A minibinder against an SDR family oxidoreductase

A tryptophan sits on a strand near the N terminus of the target, an SDR family NAD(P)-dependent oxidoreductase from Actinomycetes, and offers its broad ring to a 72-residue minibinder. All structures and binding effects described here were computed, and none was measured in an experiment.

Target sequence: MTTWLITGCSTGLGRALAQAVLARGDNAVVTARDVSKLQDLATEFPTTALAVALDVTEQSQIEAAMKEAEERFGAVDVLVNNAGYGYRAAIEEGDDGDVRALFDTNVFGPVAMIKAVLPAMRSRRSGAIVNISSIGARICPPGSGYYSATKTALEGPVRLVAEGTEASGNLRDSGGARCIPDGFCGAFADAICPGDPGLRRDGREASQGK

Starting binder: MRRFDPLSFPPTADDEEDAPPLSPEEARSFVLAYETDDGIIVNTFADLPTDETGARLIVLAVRRALRERRAR

In the starting model, the binder's third helix laid I58 and V62 against that tryptophan, W4, and its hydrophobic neighbours. The binder's second strand and the following loop formed backbone hydrogen bonds along the target from G127 to S133.

Round 1 made G54Y and R69Q in the third helix, where G54 had grazed target L13 and R69 had hydrogen-bonded to the backbone of target R125. Predicted binding was about the same, and the parent sequence stayed. In a shifted pose, the tyrosine rested on L13 and the glutamine bonded to target S126, but binder T50 lost its backbone bond to L13. Gains and losses may have cancelled.

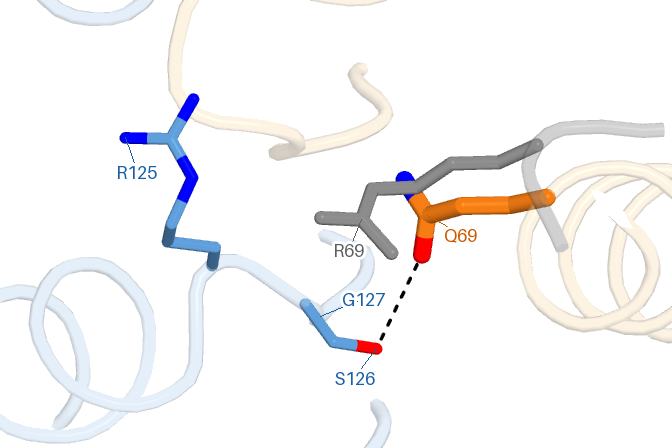
R69Q beside target R125, S126 and G127, with the old side chain gray, the new one orange and target residues blue. In every panel, a dashed line is a polar contact in that particular model; the text goes by what most predictions agree on, which may be fewer bonds.

Round 2 combined L32Q in the first strand with F45D just past the second. L32 had brushed target A177 and R178, while F45 had lain against target V130 and made backbone bonds with N131 and S133. The pair was predicted to boost binding greatly and became the parent sequence. The aspartate formed a salt bridge with target R138, which the glutamine touched lightly. The pose also changed, with binder I40 replacing I41 as the partner of target G127 and I129. Charge pairing may have favored this new alignment, though neither mutation was tested alone.

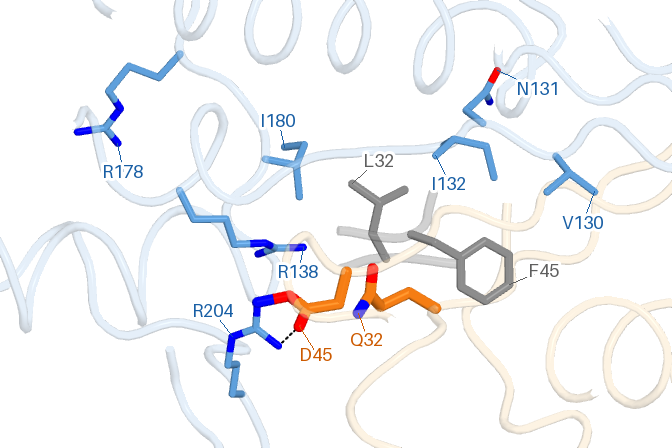
F45D and L32Q with target residues including V130, N131, R138 and R178.

Round 3 introduced V62P where the third helix met target W4 and V78. Predicted affinity was far lower, and the valine was kept. The variant could not be placed reliably on the target. Proline lacks the amide hydrogen needed within a helix and probably distorted this one.

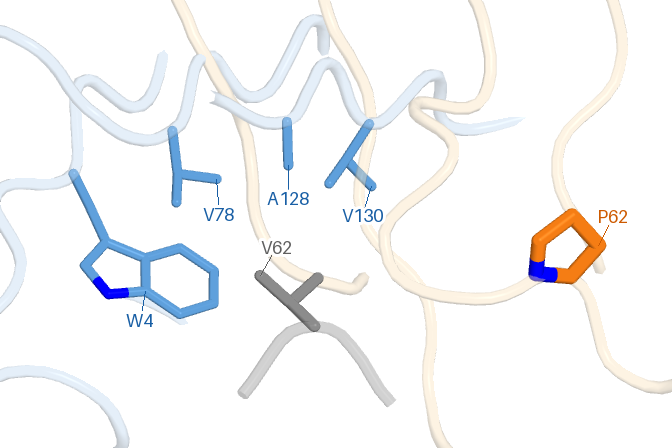
V62P, laid onto the earlier pose, near target W4, V78, A128 and V130.

Round 4 paired R3H, at a loop residue salt-bridged to target D182, with I40V, at a strand residue that touched target A128 and bonded to G127 and I129. The variant scored level with the parent sequence and was set aside. Histidine found no stable partner, whereas valine preserved the strand contacts, as expected of bonds made by the backbone. The salt bridge seemed dispensable.

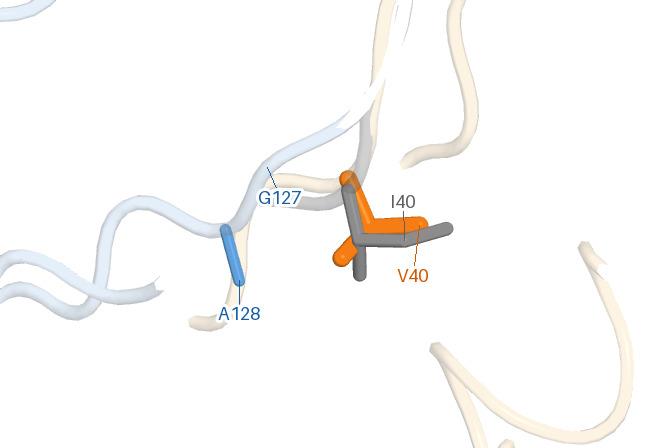
I40V beside target G127 and A128.

Round 5 brought S29L to the second helix and L48W to the loop before the third. S29 had made no lasting contact, and L48 had only skimmed target L13. This variant was predicted to bind worse and was dropped. The tryptophan pressed against L13, the new leucine stayed unengaged, and binder E17 lost its contact with target R24. An awkwardly bulky ring or an exposed leucine could have been responsible, but the contacts did not settle it.

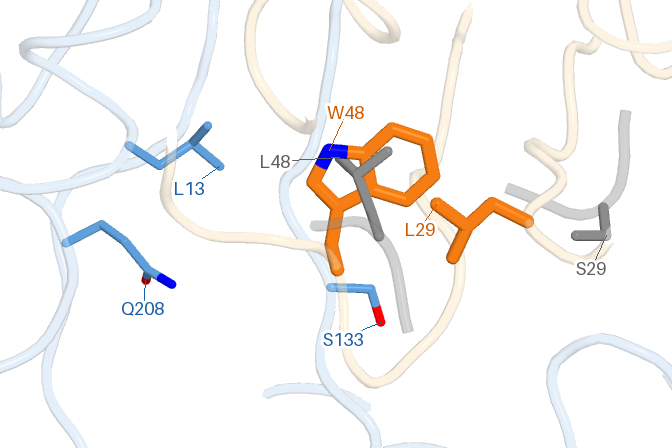
L48W and S29L with target L13, S133 and Q208.

Round 6 returned to the valine facing target W4 and V78, this time with V62A. Predicted binding was much weaker, so the valine again remained. Alanine still reached both partners, but binder D38 and I40 lost backbone bonds to target S126 and G127, respectively. Since alanine suits helices, an intact helix was apparently not enough: valine's branched bulk probably filled the hydrophobic patch and kept the neighbouring strand seated.

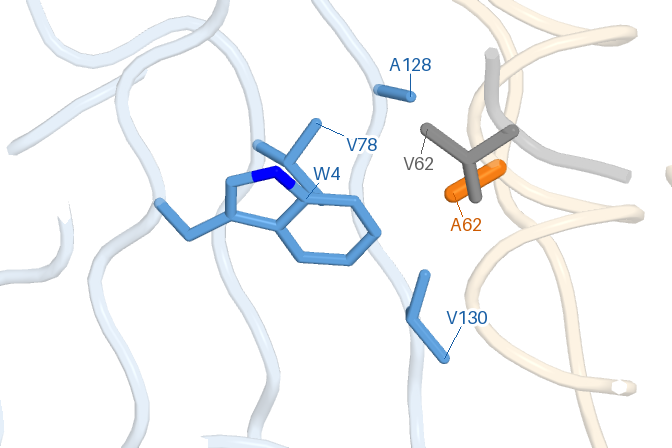
V62A facing target W4, V78, A128 and V130.

Round 7 tested F30Y at a second-helix position with no persistent target contact. It scored above the parent sequence and was carried forward. The tyrosine made only glancing contact with target I135, too little to explain the gain, although its hydroxyl may have suited a partly exposed position.

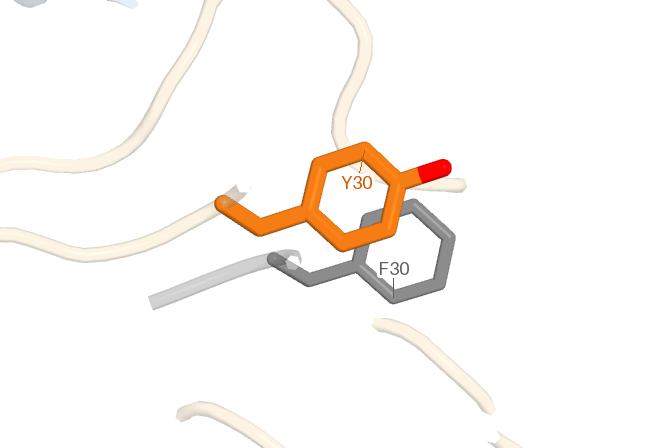
F30Y, with no target residue near enough to be drawn.

Round 8 joined A46P, in the loop that lightly touched target S133, with T53R, at a third-helix position that had no regular partner. Predicted affinity hardly moved, and neither was retained. Proline nestled against target S133, S134, I135 and R138 and made a backbone bond with I135, while the arginine stayed free. A fuller set of contacts thus brought no evident advantage.

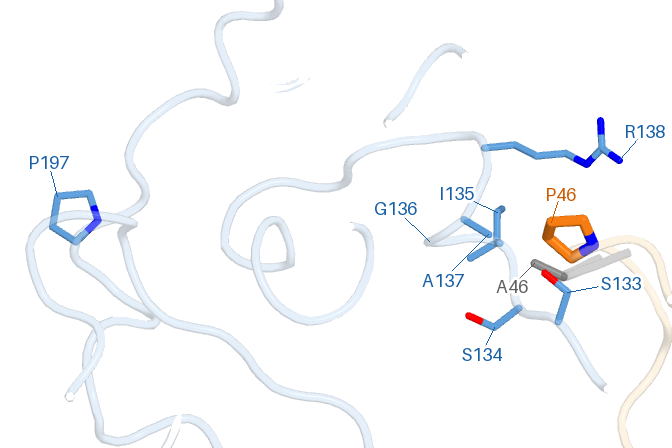
A46P alongside target S133 through R138 and P197.

Round 9 applied A46P alone to the alanine beside target S133. Predicted binding was again unchanged, and the parent sequence stood. Here proline merely brushed target S133, S134 and R138, suggesting that its closer fit in the previous model was not a firm feature.

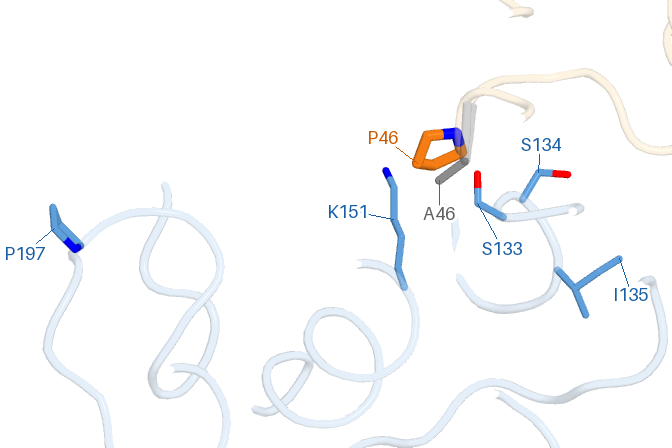
A46P with target S133, S134, I135, K151 and P197.

Round 10 altered the first and second strands with Q32Y and T44I. Q32 had rested on target I135. T44 had touched target I132, made backbone bonds with N131 and S133 through I135, and bonded through its hydroxyl to the S133 backbone. The mutations were predicted to diminish binding and were discarded. Both new side chains kept the packing, but position 44 lost the hydroxyl bond and its backbone bonds to target S134 and I135. Isoleucine's lack of a polar group was a plausible cause, though the tyrosine may have contributed.

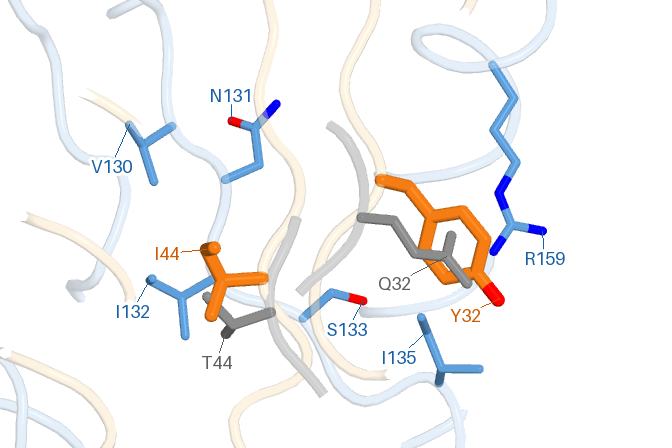
T44I and Q32Y with target V130 through S133, I135 and R159.

Round 11 made E17A, at a first-helix residue salt-bridged to target R24, together with A46P next to target S133. The result scored about even with the parent sequence, which was retained. The bridge disappeared, and proline leaned on target S134 and I135. Nearby acidic residues of the binder may have compensated for the glutamate.

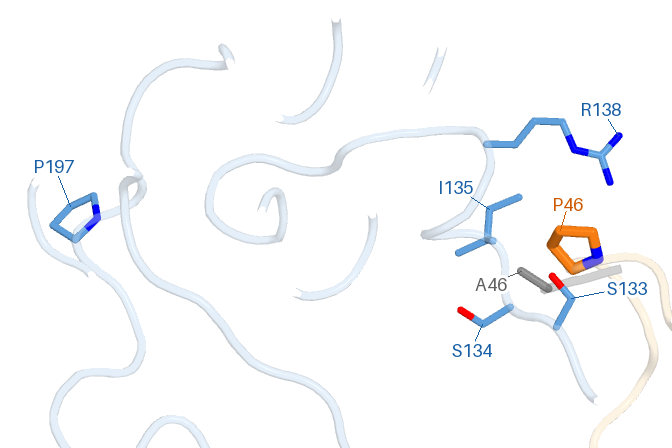
A46P near target S133, S134, I135, R138 and P197.

Round 12 introduced A13P in the first helix, where alanine had no stable target contact, and D37P in the turn between the strands, where aspartate had grazed target R125. Predicted affinity was lower, and both were left behind. Binder P13 remained unengaged, P37 skimmed target R125 and A162, and binder T50 lost its bond to target L13 as binder D51 gained one. Strain from a proline within a helix was one possible cause.

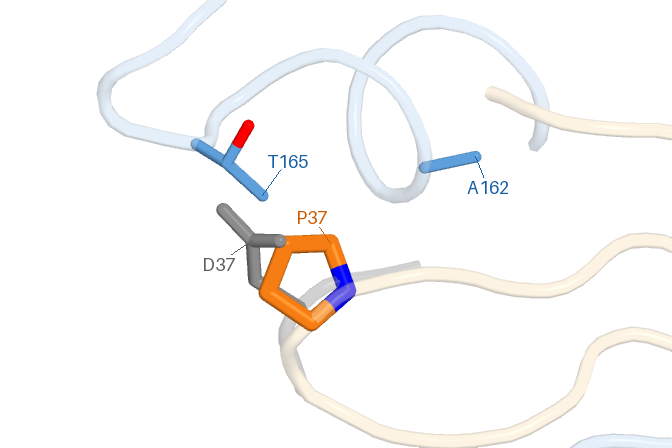
D37P beside target A162 and T165.

Round 13 coupled A46P, at the edge of target S133, with A61V, at a third-helix position lacking steady contact. The variant was predicted to bind better and became the parent sequence. Proline settled against S133, while valine gained no lasting partner. Because A46P alone had been neutral, the gain seemed to require A61V, by itself or with the proline. The contacts did not explain it, though firmer packing within the binder was conceivable.

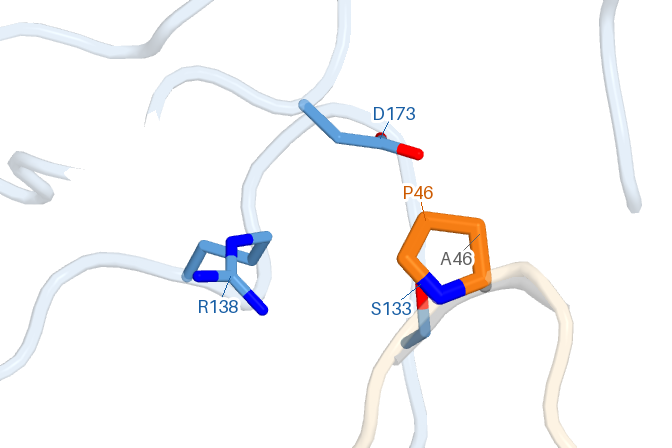
A46P near target S133, R138 and D173, with the old binder laid onto the new pose.

Round 14 tried D37P, in the turn that brushed target R125, with A65G at an unengaged third-helix position. Predicted binding held steady, and the parent sequence was unchanged. Proline again grazed target R125 and A162. As the pose shifted, binder I41 met target V161 and binder R69 released R125. This tolerance hinted that A13P had caused the loss in round 12, although the backgrounds differed.

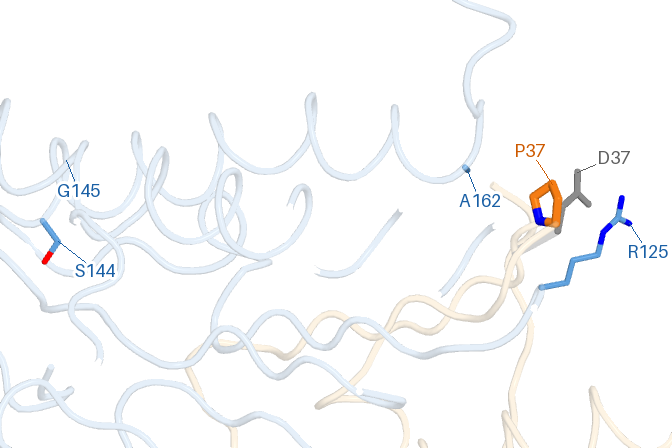
D37P with target R125, S144, G145 and A162.

Round 15 placed V59T in the third helix, where valine had loosely bordered target W4, L17, A20, V21 and R24. It scored alongside the parent sequence and was not adopted. Threonine kept the same light contacts, probably because it resembles valine in shape and the rim of the patch could accept a hydroxyl.

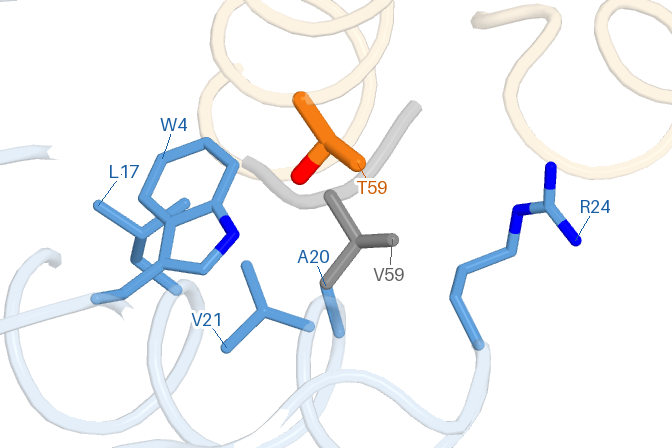
V59T among target W4, L17, A20, V21 and R24.

The best design was that of round 13, which carried F30Y, L32Q, F45D, A46P and A61V. It was predicted to bind far better than the starting binder, with a confidently modelled interface.

Final binder: MRRFDPLSFPPTADDEEDAPPLSPEEARSYVQAYETDDGIIVNTDPDLPTDETGARLIVLVVRRALRERRAR

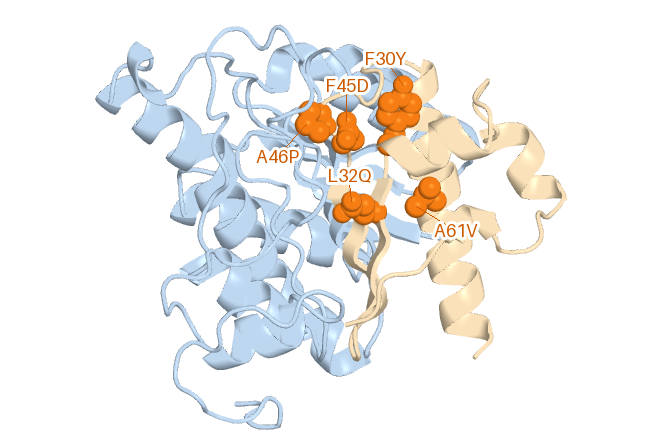
The final complex, with the target pale blue, the binder pale orange and side chains that differ from the start as orange spheres.

Against this target, the predictions favored a hydrophobic helix face beside a paired strand. On the helix, binder A55 and I58 covered target L13, A16 and L17, and position 62 needed valine, rather than alanine or proline, against target W4 and V78. On the strand, binder I40, V42 and T44 bonded to the target backbone from G127 to S133. Either isoleucine or valine served at 40, while a hydroxyl appeared useful at 44. Around this core, acidic binder residues met target arginines, D14 and D18 at R24 and D38 at R122.

The models also favored tyrosine at binder position 30, proline at 46 together with valine at 61, and the polar pair Q32 and D45, although the bridge to target R138 was not among the final contacts. Besides the substitutions at 62, they disfavored S29L with L48W, Q32Y with T44I, and A13P with D37P. Added contacts at the margins were a poor guide to predicted affinity.